# An antibody Fv on the surface of SCO4036

The surface covered by this antibody Fv consists of two helical stretches and an adjoining loop on SCO4036, an uncharacterized protein from Streptomyces coelicolor. The loop carries acidic side chains, while the helices present proline, alanine and leucine among scattered polar residues.

Target sequence: MIRHLVLFKLNDGVGRDEPRVLAGVEAFRALGGQIEDLRFWECAWNISDRPIAYDFAINSAVDDADALKRYLEHPAHQAGVALWREFATWVIADYEF

Starting binder: VH: QVQLQQSGPRLVRPSQTLSLTCAISGDSITTSIKWWNWIRQSPSRGLEWLGYTSYYETWRNDYAVSVKSRITVNPDTSRNQFTLQLNSVTPEDTALYYCARLTRHLYFDYWGQGTLVTVSS VL: QSALTQPASVSGSPGQSITISCTGTSSNVGLLNFVSWYQQHPDKAPKVLLYYVNKRASGVSSRFSGSKSGNTASLTISGLQAEDQADYHCSSLAPKEVWVFGGGTKLTVL

Here is the predicted structure of the unmutated complex.
């Protein structure tokens, strides 16, 4: 299986309560029920008060590389990315397990 | 129980500044997870979102791209109200202006009564 | 020109069901679930009917329902009544524009 991790950092001056951020969180919370290839889906706000901490995390899993590609290309995933691109940056890690 | 009461002039000359006020009763302008918006309506363009002010740790604003260079939305906590300033107006800014509250569920639940503003020479 | 496309007018008789469409793009209506519908009577401010595509606002009759398919959201009014004669506006969140609206649909009850 492949684990797909994403860590988001809100852009400077962006708050968690802004309408576009609320919409972005809702779009990603819905993905677990919209994309059949997802074997695991979890997303949540960071709770740590550390300078190196990011703001929001996705923890997901798929069966293989083909499933990962279908997930990444899925229209619902691309819509969520289009929202998040306007107020955040992110890093990823993909690994087999 | 929440009411938004608008005031301001109905006639503005081209190149001047349009200024409108929205007074809030039944709620506080600093209430979390609320956004205080201006929206305008014209026959040619229908409803058009202009911008908001909101309080989350500090005052924040966002504005429509079409007016971003000319618009300011300012809170006044002492009077529990917020204002629209739209600079350098043209006849294309003639519209019925509304203030409105946006909720955490991302819809506009309370609206002011509307102010028809005419921009003409 | 409105970012969301609605028919200029629709009509129906009392007791009928009617549907008003709202067509956007994949980046707003199609792939996001932030469509709202507003009713506006003459000389009145808009009043929210639905949000999140199909959720009724507090106090809104179950005669109002919403759905979407592809890039088109729909408002359905069943059991049409004379007081339903009004303008209807759709809105959506959009990534770059923030909020976009339809041009409005005038509903006439005959």
């Amino acid at each position: 299986m492949i684990r797909h991790l994403v860590l988001f950092k809100l852009n400077d001056g962006v708050g968690r309560d802004e309408p576009r951020v609320l919409a972005g969180v809702e779009a990603f919370r819905a993905l677990g029920g919209q994309i059949e290839d997802l074997r695991f889906w979890e997303c949540a706000w960071n709770i740590s008060d550390r300078p190196i901490a990011y703001d929001f995390a996705i923890n997901s899993a798929v069966d293989d590389a083909d499933a990962l590609k279908r997930y990444l290309e899925h229209p619902a995933h691309q819509a969520g990315v289009a929202l998040w691109r306007e107020f955040a940056t992110w890093v990823i890690a993909d690994y087999e397990f | 129980q929440v009411q938004l009461q608008q005031s301001g002039p109905r006639l503005v000359r081209p190149s001047q500044t349009l200024s409108l006020t929205c007074a809030i009763s039944g709620d506080s302008i600093t209430t979390s997870i609320k956004w205080w918006n201006w929206i305008r309506q014209s026959p040619s363009r229908g409803l058009e979102w202009l911008g908001y002010t909101s309080y989350y740790e500090t005052w924040r604003n966002d504005y429509a791209v079409s007016v971003k260079s000319r618009i300011t939305v300012n809170p006044d906590t002492s009077r529990n109200q917020f204002t629209l300033q739209l600079n350098s107006v043209t006849p294309e800014d003639t519209a019925l202006y509304y203030c409105a509250r946006l909720t955490r569920h991302l819809y506009f639940d309370y609206w002011g009564q509307g102010t028809l503003v005419t921009v003409s020479s | 020109q409105s970012a969301l496309t609605q028919p200029a007018s629709v009509s129906g008789s009392p007791g009928q069901s009617i549907t008003i469409s709202c067509t956007g793009t994949s980046s707003n209506v199609g792939l996001l679930n932030f469509v709202s519908w507003y009713q506006q009577h003459p000389d009145k401010a808009p009043k929210v009917l639905l949000y999140y595509v199909n959720k009724r606002a507090s106090g809104v009759s179950s005669r109002f329902s919403g759905s979407k398919s592809g890039n088109t959201a729909s408002l359905t009014i069943s059991g049409l009544q004379a007081e339903d004669q009004a303008d209807y506006h759709c809105s959506s969140l959009a990534p770059k524009e923030v909020w976009v609206f339809g041009g409005g649909t005038k509903l006439t009850v005959l």

All structures and binding outcomes described here come from computational prediction rather than measurement. Numbering is sequential along each chain. Binder residues are marked VH or VL, and unmarked residues belong to the target. Each trial is compared with its parent, the best design up to that point.

## Trial 1: arginine in place of VH Ser32

With arginine in place of VH Ser32, the binder is predicted to grip the target about as well as the parent. Neither side chain makes a lasting target contact from this CDR-H1 position. Small shifts occur nearby, including a new hydrogen bond from VH Trp35 to the Asp17 backbone, but they bring no net advantage. The starting design remains the parent.

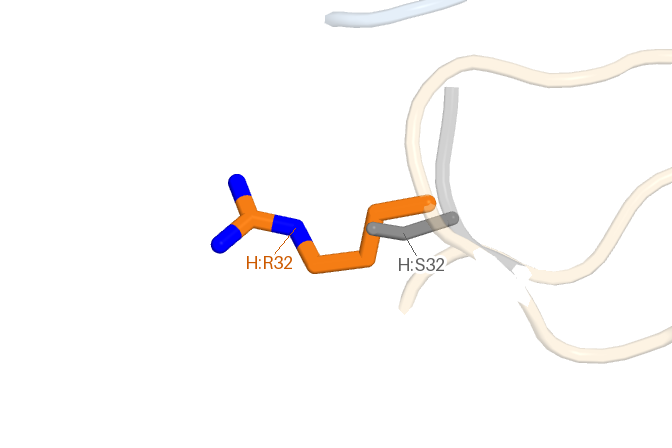
Arginine (orange) in place of VH Ser32 (gray), with no target residue, blue in other close-ups, near enough to be drawn. Only one of the repeated predictions is pictured each time, with dashes for its possible hydrogen bonds; some don't hold up in repeat predictions, and the text doesn't count them.

## Trial 2: phenylalanine in place of VH Trp35

Phenylalanine in place of VH Trp35 yields a binder expected to hold the target less firmly than the parent. The CDR-H1 tryptophan lies against Asp17, Glu18, Pro19 and Leu22, where the loop meets a helix. The variant has no reliably predicted pose, so the smaller ring's contacts are unknown. This particular parent may depend on the broad indole surface, and it keeps tryptophan.

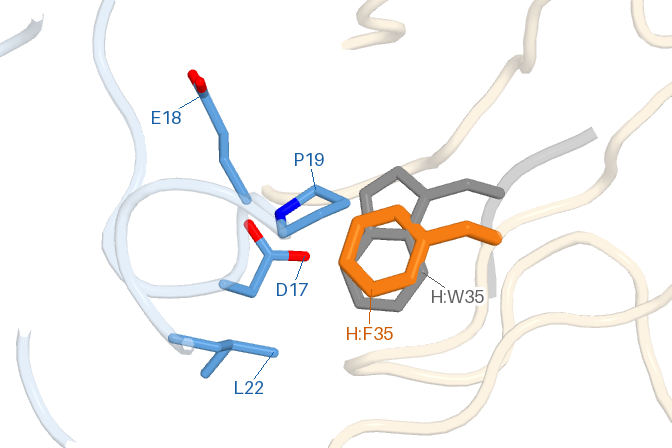
Phenylalanine in place of VH Trp35, beside target Asp17, Glu18, Pro19 and Leu22.

## Trial 3: glutamate in place of VH Arg104

Glutamate in place of VH Arg104 leaves predicted affinity about the same. The CDR-H3 arginine only grazes Leu22, so reversing its charge breaks no salt bridge to the target. The variant's placement is uncertain, however, which limits any structural explanation. The swap is not kept.

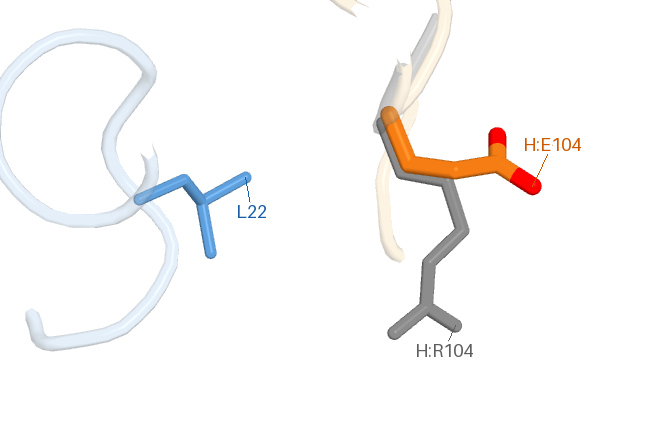
Glutamate in place of VH Arg104, with target Leu22.

## Trial 4: leucine in place of VL Pro95

With leucine in place of VL Pro95, the modelled grip is essentially unchanged. Both nonpolar side chains rest on Ala82 and Leu83 from CDR-L3, suggesting that either can cover this hydrophobic patch. Packing elsewhere shows both gains and losses, and the parent stands.

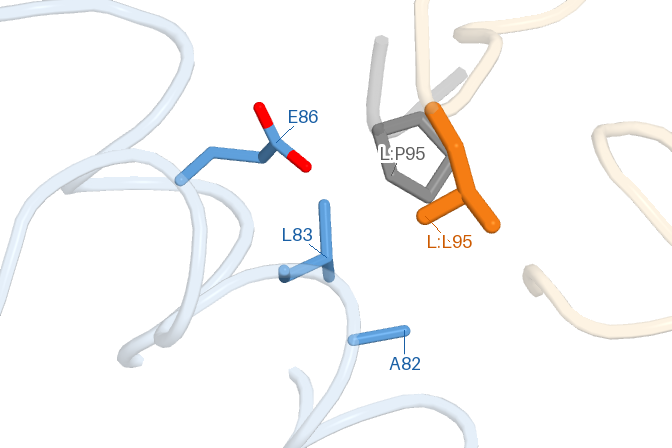
Leucine in place of VL Pro95, with target Ala82, Leu83 and Glu86.

## Trial 5: glycine in place of VH Tyr107

Glycine in place of VH Tyr107 gives a binder predicted to grip less firmly than the parent. The tyrosine has no persistent target contact, and the variant cannot be placed with confidence, so contacts do not explain the loss. Exchanging a large ring for flexible glycine may deprive CDR-H3 of internal support. Tyrosine stays.

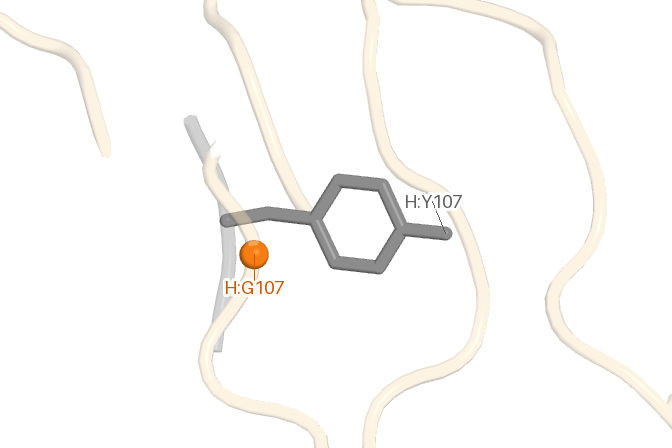
Glycine in place of VH Tyr107, with no target residue close enough to show.

## Trial 6: arginine, leucine and leucine in place of VH Ser32, VH Ile33 and VL Pro95

Together, arginine in place of VH Ser32, leucine in place of VH Ile33 and leucine in place of VL Pro95 boost predicted affinity. VH Arg32 now forms a salt bridge with Asp17. VH Leu33 settles against Asp17 and Leu22, whereas isoleucine only brushes Asp17, and VL Leu95 maintains the contact with Ala82 and Leu83. VH Trp35 also gains a hydrogen bond to the Asp17 backbone.

Two of these swaps are neutral alone, but VH Leu33 is not tested separately, so its own effect cannot be distinguished from cooperation among them. All three pass into the new parent.

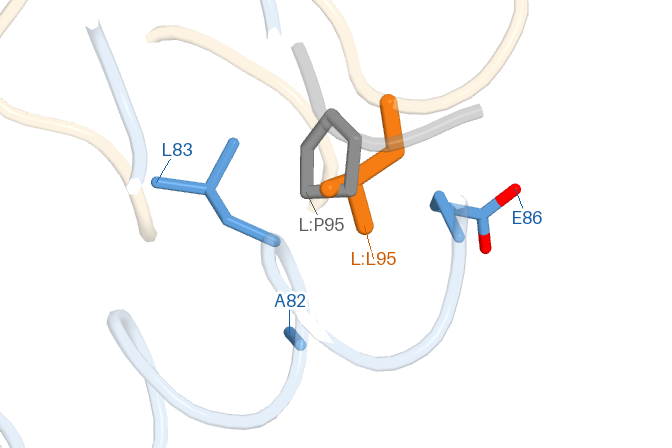
Leucine in place of VL Pro95, one of the three swaps, with target Ala82, Leu83 and Glu86.

## Trial 7: tyrosine in place of VH Arg60

With tyrosine in place of VH Arg60, the binder is predicted to grip worse. The CDR-H2 arginine makes a hydrogen bond to the Gly13 backbone and a salt bridge with Glu18. Tyrosine gives up both and leans on Gly15. VH Asp62 gains a salt bridge with Arg20 but also comes close to the like charge of Glu18. This acidic loop appears to favor a positive partner, and arginine is retained.

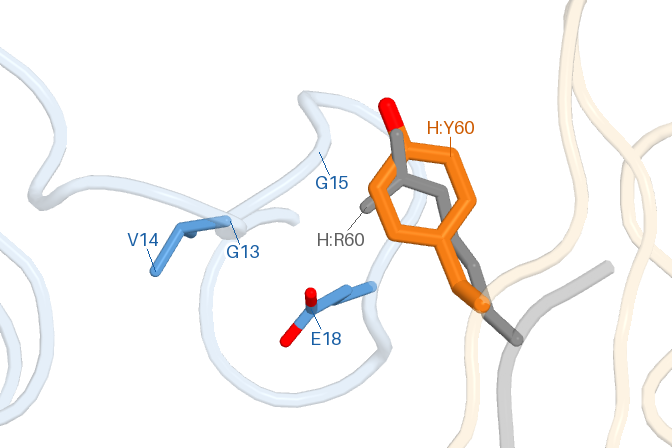
Tyrosine in place of VH Arg60, with target Gly13, Val14, Gly15 and Glu18.

## Trial 8: histidine in place of VH Tyr56

Histidine in place of VH Tyr56 yields a binder expected to hold about as firmly as the parent. The CDR-H2 tyrosine lies along Gly15, Arg16 and Asp17, while histidine confines itself to Asp17 and hydrogen bonds to it. Meanwhile Asp17 loses its salt bridge with VH Arg32 and its packing with VH Leu33, which may offset the new bond. The parent is unchanged.

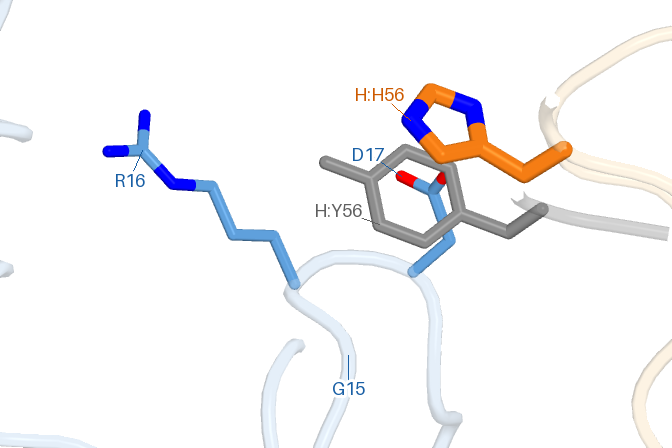
Histidine in place of VH Tyr56, with target Gly15, Arg16 and Asp17.

## Trial 9: glycine in place of VL Leu32

Glycine in place of VL Leu32 raises computed affinity. The CDR-L1 leucine rests on Leu83, whereas glycine merely skims Ala79, and neighboring VL Leu31 takes over the Leu83 contact. A plausible reading is that reduced bulk or greater backbone freedom lets the loop fit the helix better with a single leucine. This variant becomes the parent.

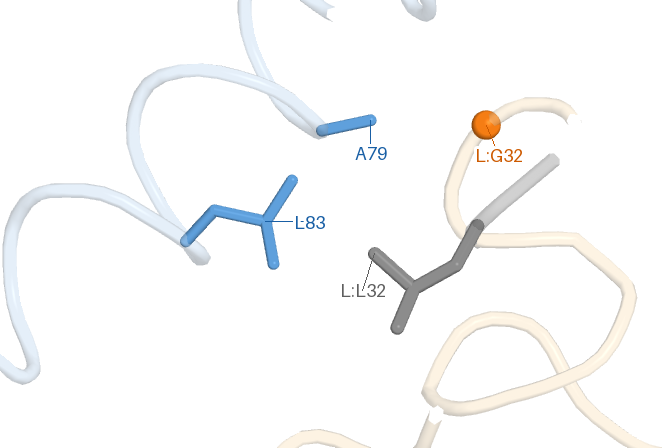
Glycine in place of VL Leu32, with target Ala79 and Leu83.

## Trial 10: aspartate in place of VL Asn33

With aspartate in place of VL Asn33, the predicted grip stays about the same. The asparagine makes only glancing contact with Gln34, and the similarly sized aspartate finds no stable partner. This edge of CDR-L1 seems to tolerate the added charge without profiting from it. The swap is set aside.

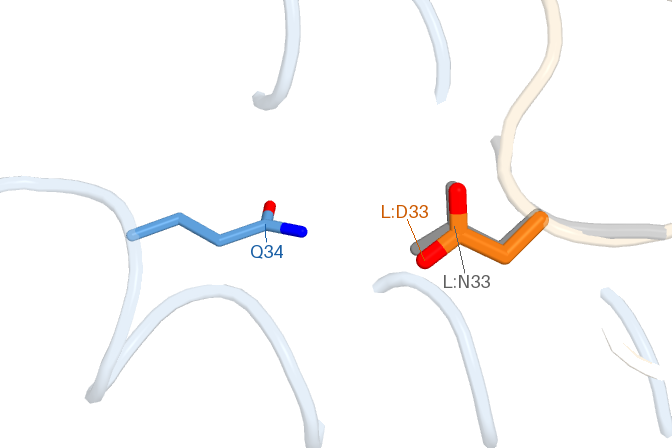
Aspartate in place of VL Asn33, with target Gln34.

## Trial 11: glycine in place of VL Leu31

Glycine in place of VL Leu31 produces a binder modelled to hold less firmly than the parent. Leucine covers Ala79 and Leu83, which glycine scarcely reaches, and across the interface VH Arg60 loses its salt bridge with Glu18. With glycine already at VL position 32, the swap probably strips this part of CDR-L1 of its hydrophobic anchor. Leucine stays.

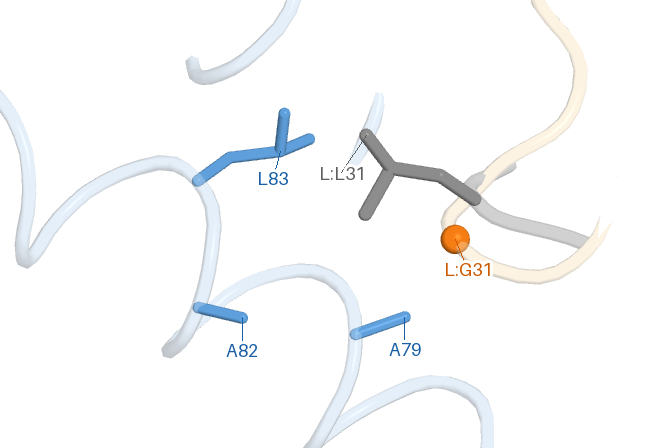
Glycine in place of VL Leu31, with target Ala79, Ala82 and Leu83.

## Trial 12: phenylalanine in place of VH Trp35

In the current parent, phenylalanine in place of VH Trp35 improves predicted affinity. The smaller ring still meets Asp17, Pro19 and Leu22, although it gives up the Glu18 contact and the hydrogen bond to the Asp17 backbone. Elsewhere, VL Tyr52 comes to rest on Glu26.

The same swap is unfavorable in trial 2. The swaps adopted since then, two of them in CDR-H1, may seat the binder so that a compact ring fits better, though the contacts do not establish why. Phenylalanine is carried forward.

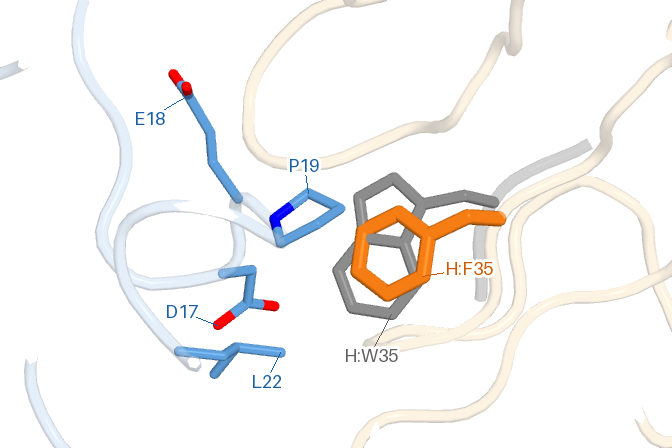
Phenylalanine in place of VH Trp35, with target Asp17, Glu18, Pro19 and Leu22.

## Trial 13: serine in place of VH Arg32

With serine in place of VH Arg32, the binder is expected to grip about equally well. A hydrogen bond to Asp17 replaces the salt bridge. The positive charge therefore seems dispensable in this parent, perhaps because a hydroxyl is an adequate partner for the carboxylate. The parent keeps arginine.

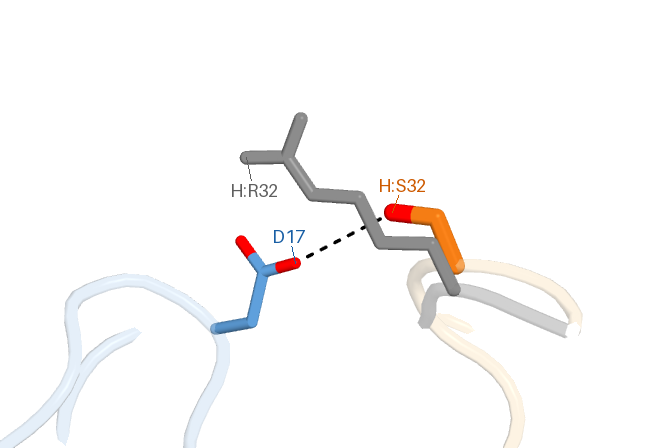
Serine in place of VH Arg32, with target Asp17.

## Trial 14: leucine in place of VH Tyr52

Leucine in place of VH Tyr52 yields a binder whose computed hold roughly matches the parent's. The CDR-H2 tyrosine sits against Pro19, which leucine hardly reaches. VL Trp99 picks up a contact with that proline, so one aromatic ring may compensate for another. The salt bridge from VL Lys96 to Glu86 also disappears, without evident net cost. The swap is not adopted.

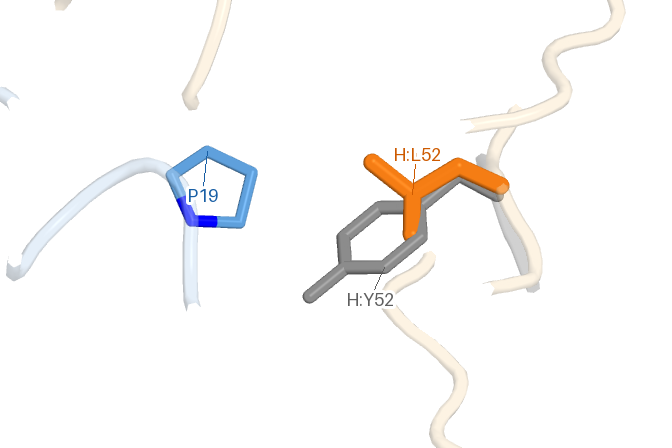
Leucine in place of VH Tyr52, with target Pro19.

## Trial 15: lysine in place of VL Phe34

Lysine in place of VL Phe34 severely compromises predicted affinity. The CDR-L1 phenylalanine spans both helical stretches, touching Ala23, Glu26, Ala27 and Leu83. No dependable pose emerges for the variant. Despite the nearby glutamate, a flexible, charged chain is probably a poor substitute for a ring on this largely nonpolar surface. Phenylalanine is retained.

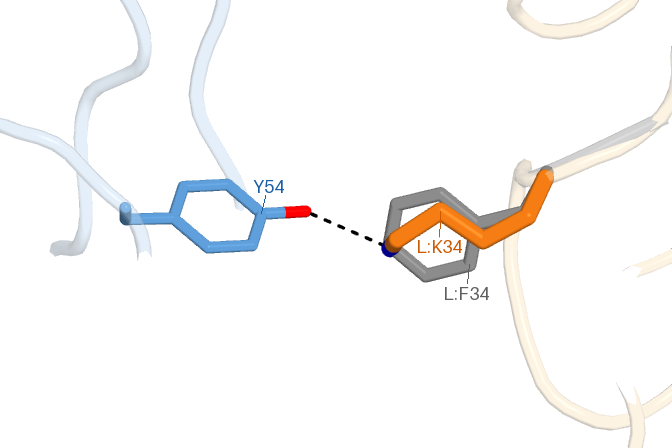
Lysine in place of VL Phe34, with the parent laid onto the variant's pose and target Tyr54 drawn.

## Trial 16: histidine in place of VL Tyr52

With histidine in place of VL Tyr52, the modelled grip weakens. Both rings lie against Glu26 from CDR-L2, but in the variant VL Leu95 and VL Lys96 lose their contacts with Glu86, including the salt bridge. That bridge is also lost in trial 14 without penalty, so it is unlikely to be the whole explanation. The larger ring may position VL better, and tyrosine stays.

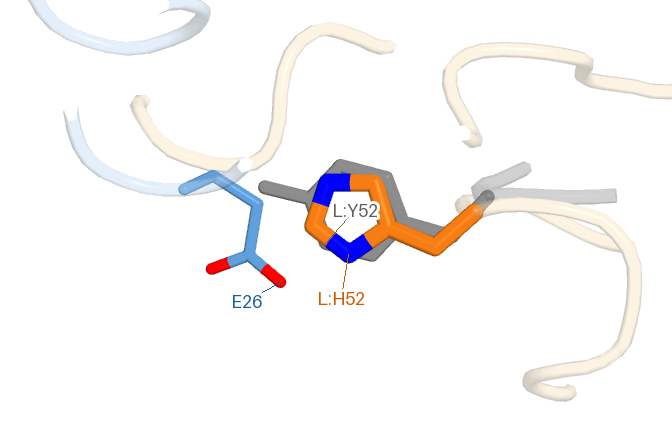
Histidine in place of VL Tyr52, with target Glu26.

## Trial 17: serine in place of VH Tyr56

Serine in place of VH Tyr56 gives a binder predicted to grip slightly more firmly than the parent. Serine relinquishes Gly15 and Arg16 but stays against Asp17 and adds a hydrogen bond to it, while VH Arg60 gains packing with Glu18. Unlike histidine in trial 8, it leaves the VH Arg32 salt bridge intact, possibly because it is smaller, although the parents also differ. The swap is kept.

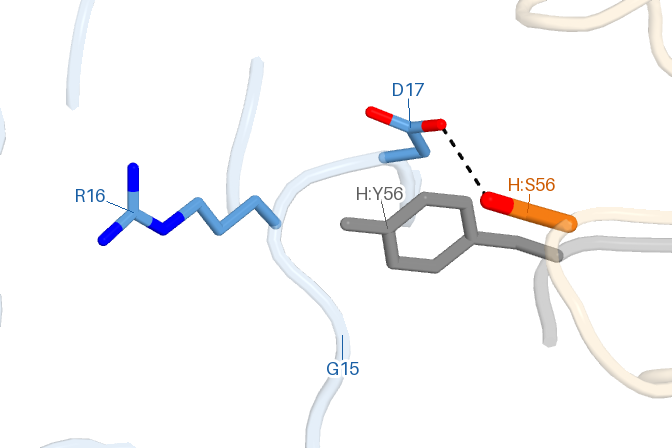
Serine in place of VH Tyr56, with target Gly15, Arg16 and Asp17.

## What this surface asks of a binder

The design from trial 17 is the best of the series, with a confidently modelled interface and far better predicted binding than the start. It differs from the start by VH Arg32, VH Leu33, VH Phe35, VH Ser56, VL Gly32 and VL Leu95.

Its sequence: VH: QVQLQQSGPRLVRPSQTLSLTCAISGDSITTRLKFWNWIRQSPSRGLEWLGYTSYSETWRNDYAVSVKSRITVNPDTSRNQFTLQLNSVTPEDTALYYCARLTRHLYFDYWGQGTLVTVSS VL: QSALTQPASVSGSPGQSITISCTGTSSNVGLGNFVSWYQQHPDKAPKVLLYYVNKRASGVSSRFSGSKSGNTASLTISGLQAEDQADYHCSSLALKEVWVFGGGTKLTVL

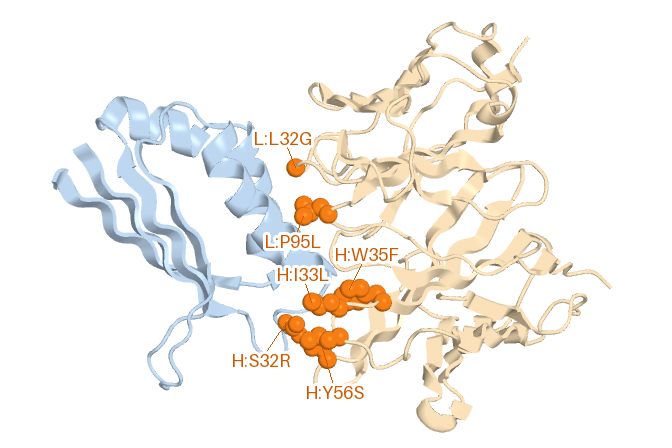
The whole final complex, with the target pale blue, the binder pale orange and side chains that differ from the start as orange spheres.

At the acidic loop, the predictions favor arginine at VH 60 for Gly13 and Glu18 and, slightly, a small hydrogen bond donor at VH 56 for Asp17. Either arginine or serine serves at VH 32. Around Pro19 and Leu22 they favor nonpolar cover, supplied by VH Leu33, VH Phe35, VH Leu102 and VH Leu106, with the better ring size at VH 35 depending on the surrounding sequence.

Across the helices, the favored arrangement has an aromatic ring at VL 34, tyrosine at VL 52 against Glu26, and leucine at VL 31 beside glycine at VL 32. A nonpolar residue at VL 95 covers Ala82 and Leu83.

The predictions argue most strongly against lysine at VL 34. They also disfavor tyrosine at VH 60, histidine at VL 52, and glycine at VL 31 or VH 107, even though VH Tyr107 itself makes no lasting contact with the target.